The target is a bacterial GYD family protein.

Target sequence: MSEFVMLTRLSANAVHLPMALEELEKKIMAQIRSECPRVEWLHSYAILGPYDYMDIFRAPDDADAFKVATIIRSYGYAHTEIWGAKEWQAFKALIRDLSREQ

Starting minibinder sequence: SIKRRLLQQFVDAVIALLRFNKENLEDLDEPANDRRVSRHLKRIFRILAKIFAAGVSNYQMDLFMEAHGERRVAEVIAS

Predicted structure:
């Protein structure tokens, strides 16, 4: 299982949604749960800066992470980016293993 | 190249779903629309699996989407 950071920015087109953004969010999360059953949602934040939301989730591989982004993008009201992430202690352990292989 | 062809097929399939959602958004809870969306997603997910099985990285995926996918999404939204 790998960790991913998803950054989401609403587009200007979101003002034209025929329903409340929360209603669409609930539908999207239901679709993610149904279509991406191996994804584990960890945290969700509203954030300041060039993005509006940050979500942290686990998934078995990159393909599963991009499935999440694809569902969101398919409505055309948000831009998303998926970043691979590694918890700091796990990252340091990886570096130590590389040093020993030399 | 095989990787570029797969990436193009992925973008085409995502654009098809985007067009469907744009046309049907007012009926978000309609069960027939749920089945159509799921069918689109299954096609998209099969292509995505092939992309990563071919050794495409997240970085390569992001570069392709930035260069080719975002413009096509904007064109659909504007139409």
């Amino acid at each position: 299982m790998s960790e991913f950071v998803m950054l989401t920015r609403l587009s200007a087109n979101a003002v034209h949604l025929p329903m409340a953004l929360e209603e669409l969010e609930k539908k999207i999360m239901a679709q993610i749960r149904s279509e991406c059953p191996r994804v584990e949602w960890l945290h969700s934040y509203a954030i300041l800066g060039p993005y509006d939301y940050m979500d942290i989730f686990r998934a078995p591989d990159d393909a599963d992470a991009f499935k999440v982004a694809t569902i969101i993008r398919s409505y055309g009201y948000a831009h998303t980016e998926i970043w691979g992430a590694k918890e700091w202690q796990a990252f340091k352990a990886l570096i130590r293993d590389l040093s020993r292989e030399q | 190249s095989i990787k570029r062809r797969l990436l193009q097929q992925f973008v085409d399939a995502v654009i098809a779903l985007l067009r469907f959602n744009k046309e049907n958004l007012e009926d978000l809870d309609e069960p027939a629309n749920d089945r159509r969306v799921s069918r689109h997603l299954k096609r998209i997910f099969r292509i995505l699996a092939k992309i990563f099985a071919a050794g495409v990285s997240n970085y390569q995926m992001d570069l392709f989407m930035e260069a080719h996918g975002e413009r096509r999404v904007a064109e659909v939204i504007a139409s």

None of these binders has been made or tested; all structures and binding effects are computed predictions.

Candidate 1 combines L18K, D29E and N58Y. The binder's Leu18 touches target Tyr75, its Asp29 lies near the like-charged target Glu23, and its Asn58 hydrogen-bonds to target Asp62 and touches Phe66. After these changes, does predicted binding go down?

Prediction: Yes, it goes down, so the starting design stays. Tyr58 reaches target Phe4 and Ile82 but loses the hydrogen bond. The binder also shifts, and its Asp34 loses a salt bridge to target Lys27. No single change can be blamed.

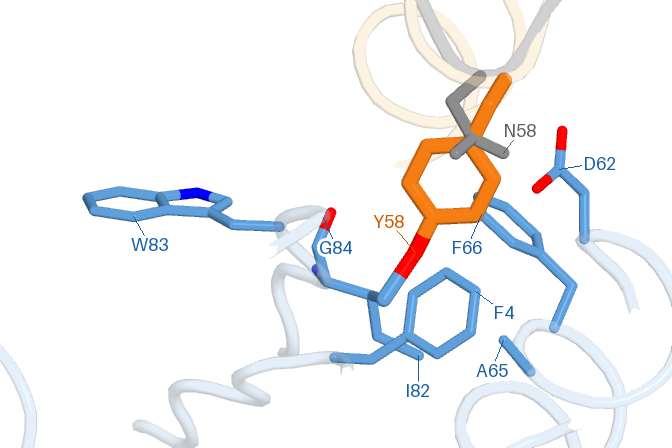
N58Y, with the old side chain gray, the new one orange, and target residues including Phe4, Asp62, Phe66 and Ile82 blue. Only one of the repeated predictions is pictured each time, with dashes for its possible hydrogen bonds; the text goes by what most predictions agree on, which may be fewer bonds.

Candidate 2 makes F10Y in helix 1, where Phe10 only grazes target Thr70. Should we expect this to leave binding intact, or alter it?

Prediction: Alter it, greatly for the better, and F10Y is kept. Tyr10 hydrogen-bonds to target Thr70 and Arg73. The added hydroxyl probably lets the same ring engage polar partners already within reach.

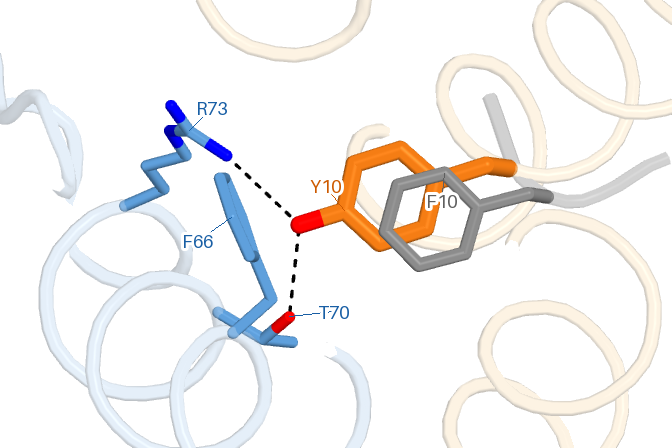
F10Y beside target Phe66, Thr70 and Arg73.

Candidate 3 makes A74N in helix 3, where Ala74 brushes target Asn13. Would this hurt the binder's modelled grip?

Prediction: No, it would improve it, and A74N is carried forward. Asn74 makes only faint contact with target Ser11 and Asn13. An amide may suit these polar neighbours, but the contacts do not clearly explain the gain.

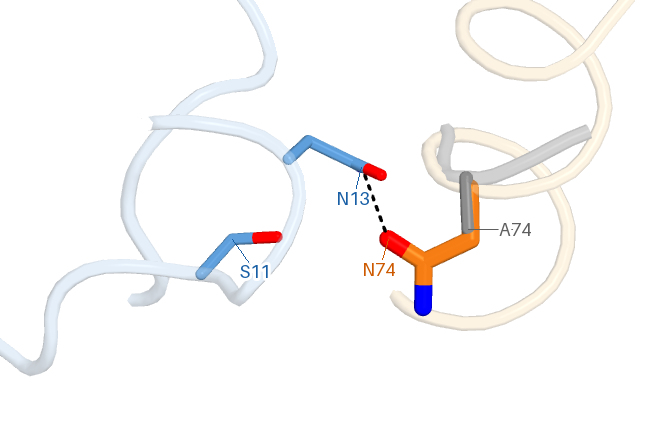
A74N with target Ser11 and Asn13.

Candidate 4 combines L18V, L28I and N74D. The binder's Leu18 rests on target Ser74 and Tyr75, its loop residue Leu28 meets target Met19 and Lys27, and its Asn74 skims target Ser11 and Asn13. True or false: compared with the best design so far, predicted binding differs very little.

Prediction: False; binding improves, and all three changes are kept. Asp74 hydrogen-bonds to target Ser11 and His79, with a backbone hydrogen bond to Asn13. Val18 retains only target Ser74, while Ile28 keeps the old contacts. The new hydrogen bonds may contribute, as may a restored salt bridge from binder Asp62 to target Arg73, but the credit belongs to the group.

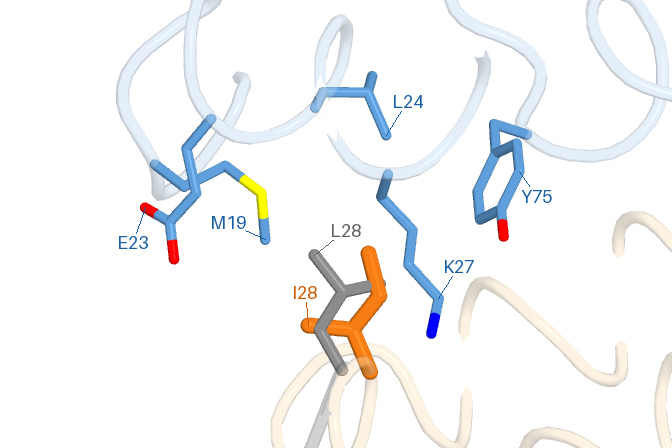
L28I among target Met19, Glu23, Leu24, Lys27 and Tyr75.

Candidate 5 makes N58Q in helix 3, where Asn58 hydrogen-bonds to target Asp62 and touches Phe66. Would this help or hurt the modelled interaction?

Prediction: Neither, really, so Asn58 stays. The longer glutamine reaches target Trp83 and hydrogen-bonds to the backbone of target Ile82 instead of Asp62, apparently an even trade.

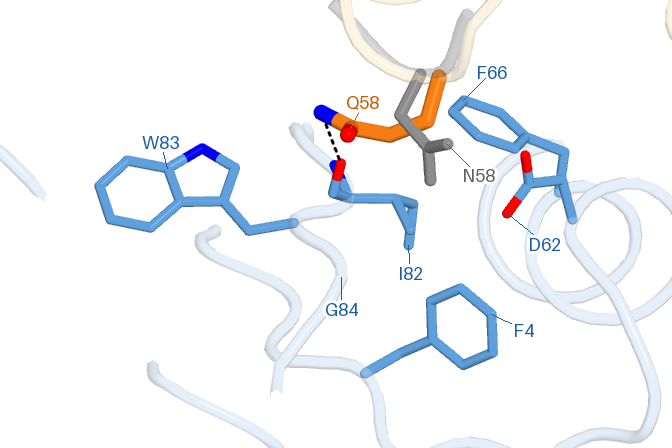
N58Q near target Asp62, Phe66, Ile82 and Trp83.

Candidate 6 makes L17E in helix 1, where Leu17 lies against target Ser74. Does predicted binding fall after this change?

Prediction: Yes, it falls sharply, and Leu17 is retained. Glu17 still touches target Ser74, so the likely cost is chemical: a carboxylate is partly withdrawn from water with no salt bridge to compensate.

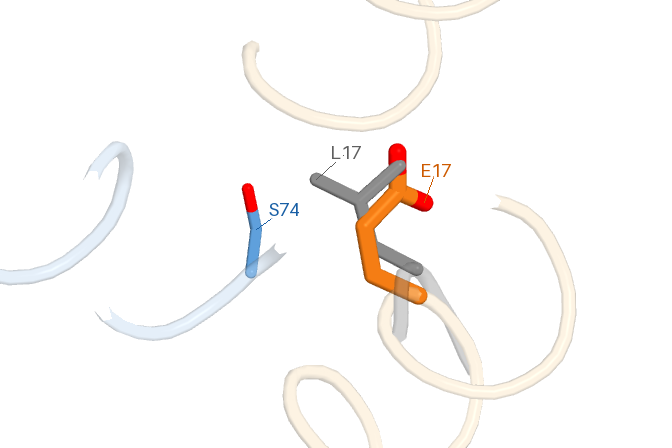
L17E next to target Ser74.

Candidate 7 makes V37F in helix 2, where Val37 hardly reaches target Gln31. Should we expect binding to remain intact, or to shift?

Prediction: It remains intact, and Val37 stays. Phe37 settles against target Gln31 and Ile71, while binder Phe45 loses touch with target Thr70. The larger ring seems to fit without offering a net benefit.

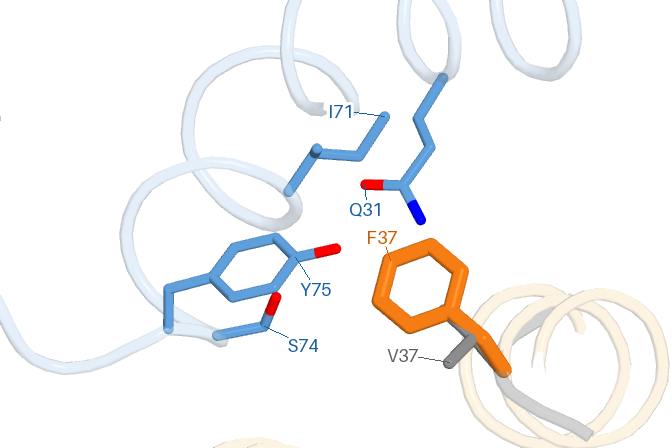
V37F with target Gln31, Ile71, Ser74 and Tyr75.

Candidate 8 makes L48Y in helix 2, where Leu48 nestles against target Phe66 and Lys67. Would this hurt the binder's predicted grip?

Prediction: Yes, it would weaken binding severely, so the change is dropped. Tyr48 touches target Ala63 and Phe66 but not Lys67, and the binder's neighbouring Phe45 and Phe52 lose contacts. The bulky ring probably disturbs a patch that leucine fits well.

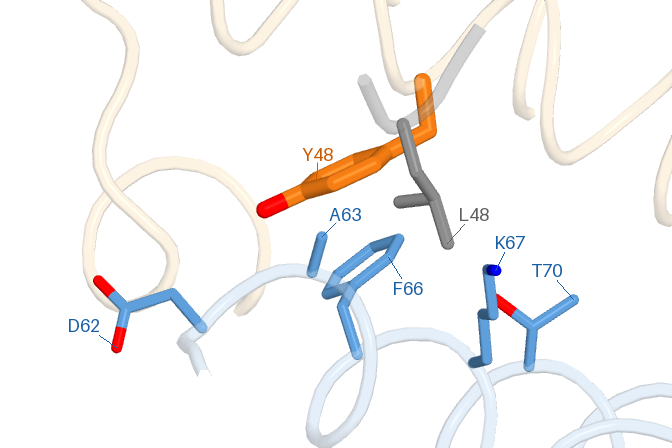
L48Y among target Asp62, Ala63, Phe66, Lys67 and Thr70.

Candidate 9 makes V73Q in helix 3, where Val73 touches target Gly76. True or false: predicted binding stays close to that of the best design so far.

Prediction: True, and Val73 remains. Gln73 hydrogen-bonds to target His79 and the backbone of target Arg73. These bonds may only repay the cost of taking the amide away from water.

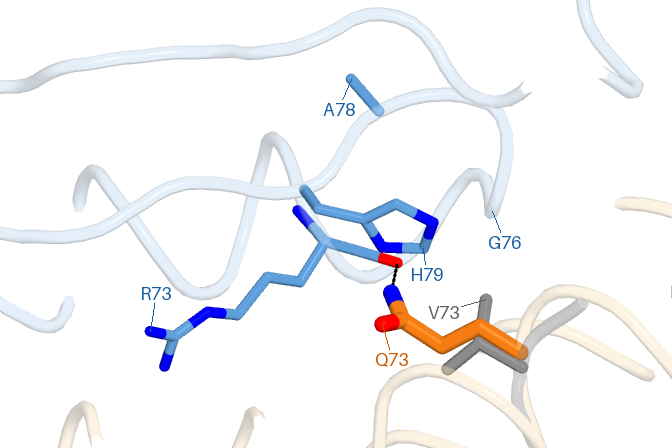
V73Q near target Arg73, Gly76, Ala78 and His79.

Candidate 10 makes A78S near the end of helix 3, where Ala78 has only glancing contact with target Asn13. Would this help or hurt predicted binding?

Prediction: Neither, and Ala78 stays. Serine's contact is just as faint, suggesting that this position is too peripheral for a small change to matter.

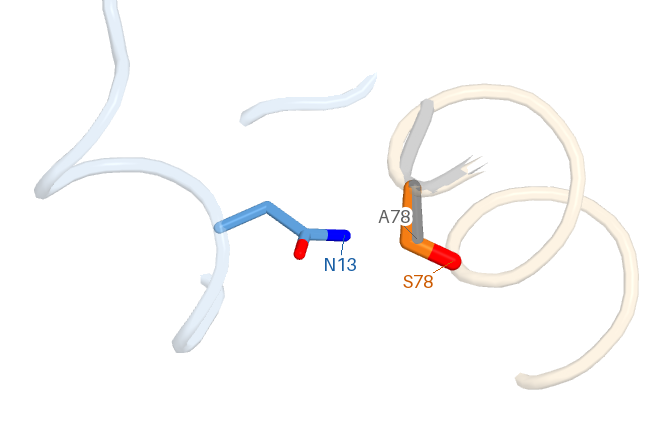
A78S beside target Asn13.

Candidate 11 makes E70N in helix 3, where Glu70 forms a salt bridge with target Arg9 and leans on His79. After this change, does computed binding drop?

Prediction: No, it stays level, and Glu70 is retained. Asn70 hydrogen-bonds to target His79, while binder Glu66 takes over the bridge to target Arg9, which plausibly makes up for the missing charge.

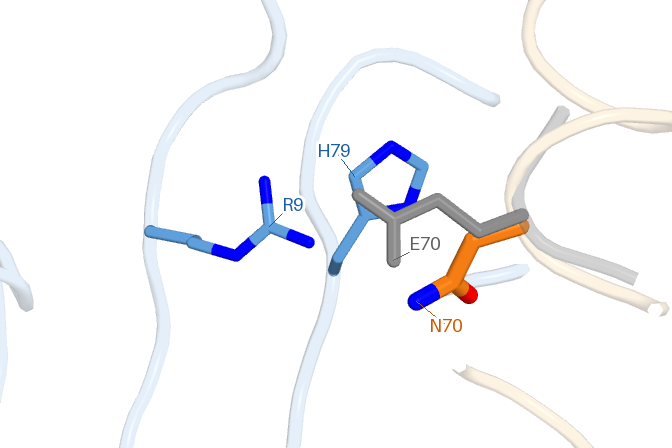
E70N with target Arg9 and His79.

Candidate 12 makes L48F, replacing the helix 2 leucine that contacts target Phe66 and Lys67. Should we expect this to leave binding intact, or alter it?

Prediction: Alter it, for the worse, so Leu48 stays. Like tyrosine, Phe48 trades target Lys67 for Ala63. That both rings do poorly points to size and shape, with tyrosine's hydroxyl perhaps adding a further penalty.

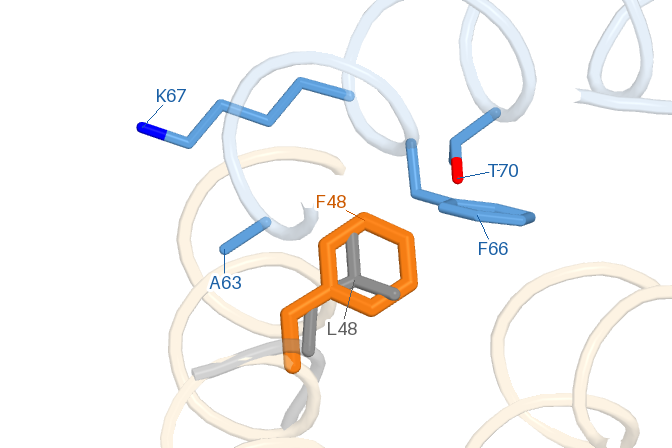
L48F among target Ala63, Phe66, Lys67 and Thr70.

Candidate 13 combines I44K, F52E and D74H. In helix 2, Ile44 touches target Thr70, and Phe52 covers target Asp62, Ala63 and Phe66. Binder Asp74 hydrogen-bonds with target Ser11, Asn13 and His79. Would this variant loosen the modelled grip?

Prediction: Yes, it would weaken binding, and none of the changes is kept. Lys44 has no lasting target contact, Glu52 sits near the like-charged target Asp61, and His74 bonds only to target Asn13. Lost nonpolar packing and charge repulsion are plausible causes, though the changes cannot be separated.

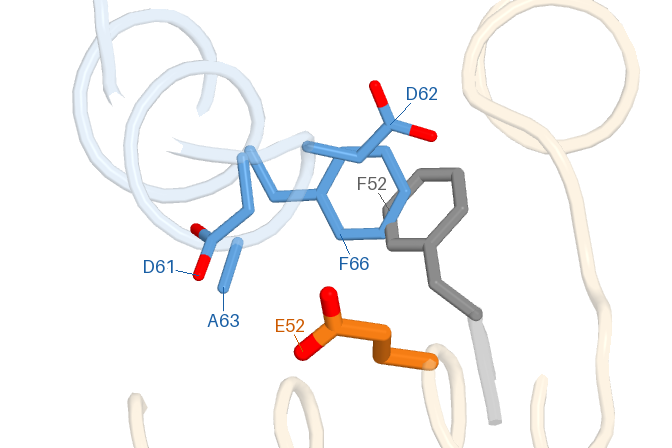
F52E near target Asp61, Asp62, Ala63 and Phe66.

Candidate 14 makes D34E in helix 2, where Asp34 forms a salt bridge with target Lys27. True or false: relative to the best design so far, this has little effect on predicted binding.

Prediction: True, so Asp34 remains. Glu34 keeps the salt bridge, probably because the flexible lysine accommodates either length of acid.

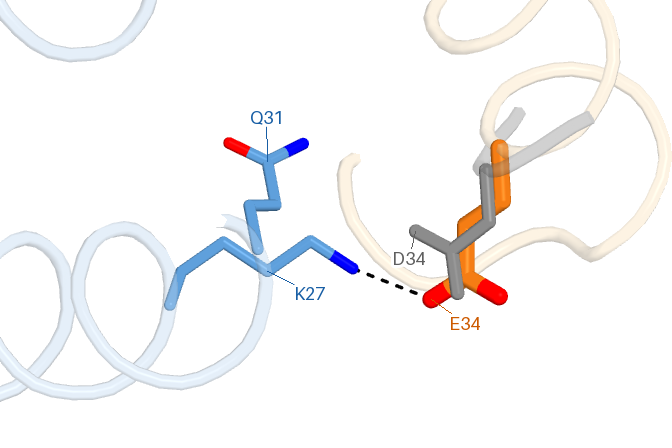
D34E beside target Lys27 and Gln31.

Candidate 15 combines E70D, D74E and I77M in helix 3. The binder's Glu70 meets target Arg9 and His79, its Asp74 bonds with target Ser11, Asn13 and His79, and its Ile77 rests on target Asn13, Gly76 and Tyr77. Would these changes help or hurt the computed interaction?

Prediction: Neither, really, and none is adopted. Asp70 bridges to target Arg73 and hydrogen-bonds to His79, Glu74 finds no stable partner, and Met77 keeps isoleucine's contacts. Gains and losses may cancel.

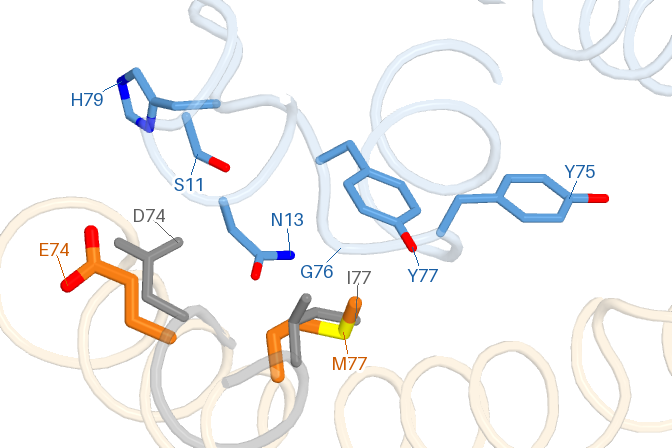
I77M and D74E with target Ser11, Asn13, Gly76, Tyr77 and His79.

Candidate 16 makes M65Q in helix 3, where Met65 lies against target Arg73. Does predicted binding decline after this change?

Prediction: No, it holds level, and Met65 stays. Gln65 keeps the contact and adds a hydrogen bond, but binder Asp62 loses its salt bridge to the same arginine, possibly offsetting the gain.

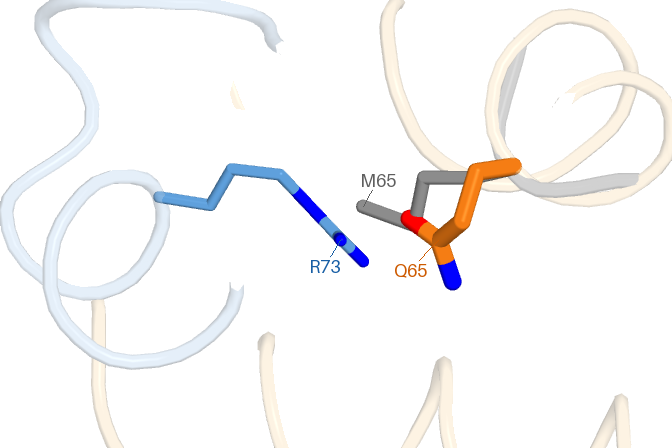
M65Q next to target Arg73.

The best design overall is candidate 4, which carries F10Y, L18V, L28I and A74D relative to the start and is predicted to bind far better.

Final sequence: SIKRRLLQQYVDAVIALVRFNKENLEDIDEPANDRRVSRHLKRIFRILAKIFAAGVSNYQMDLFMEAHGERRVDEVIAS

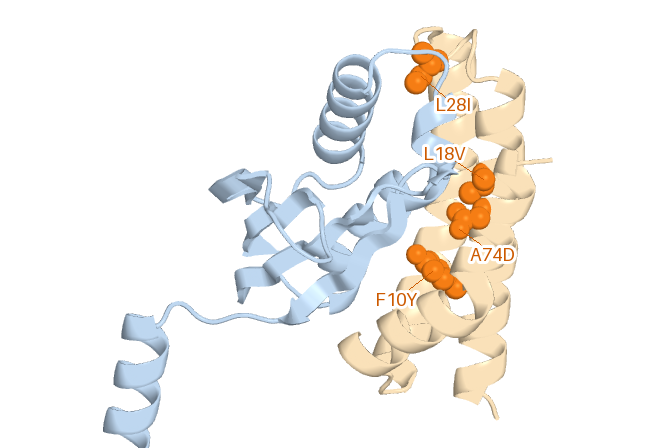
The final complex, with the target pale blue, the binder pale orange and the side chains that differ from the start as orange spheres.

Against this target, the predictions favor tyrosine at binder position 10, within hydrogen-bonding reach of target Thr70 and Arg73. They also favor leucine at position 17, against target Ser74, and at position 48, against target Phe66 and Lys67. The binder's Leu41, Ile44, Phe45 and Phe52 complete a nonpolar face along helix 2.

Polar contacts surround this packing in the model. Binder Asn21 hydrogen-bonds to target Ser74, and either acid at binder position 34 pairs with target Lys27. A compact polar residue appears to suit binder position 74: asparagine beats alanine on its own, while aspartate is supported only as part of a group.

The predictions argue against glutamate at binder position 17, aromatic rings at 48 and, less certainly, charges at 44 and 52. The single changes tried at 37, 58, 65, 70, 73 and 78 leave predicted binding about level, so a new contact should always be weighed against what it displaces.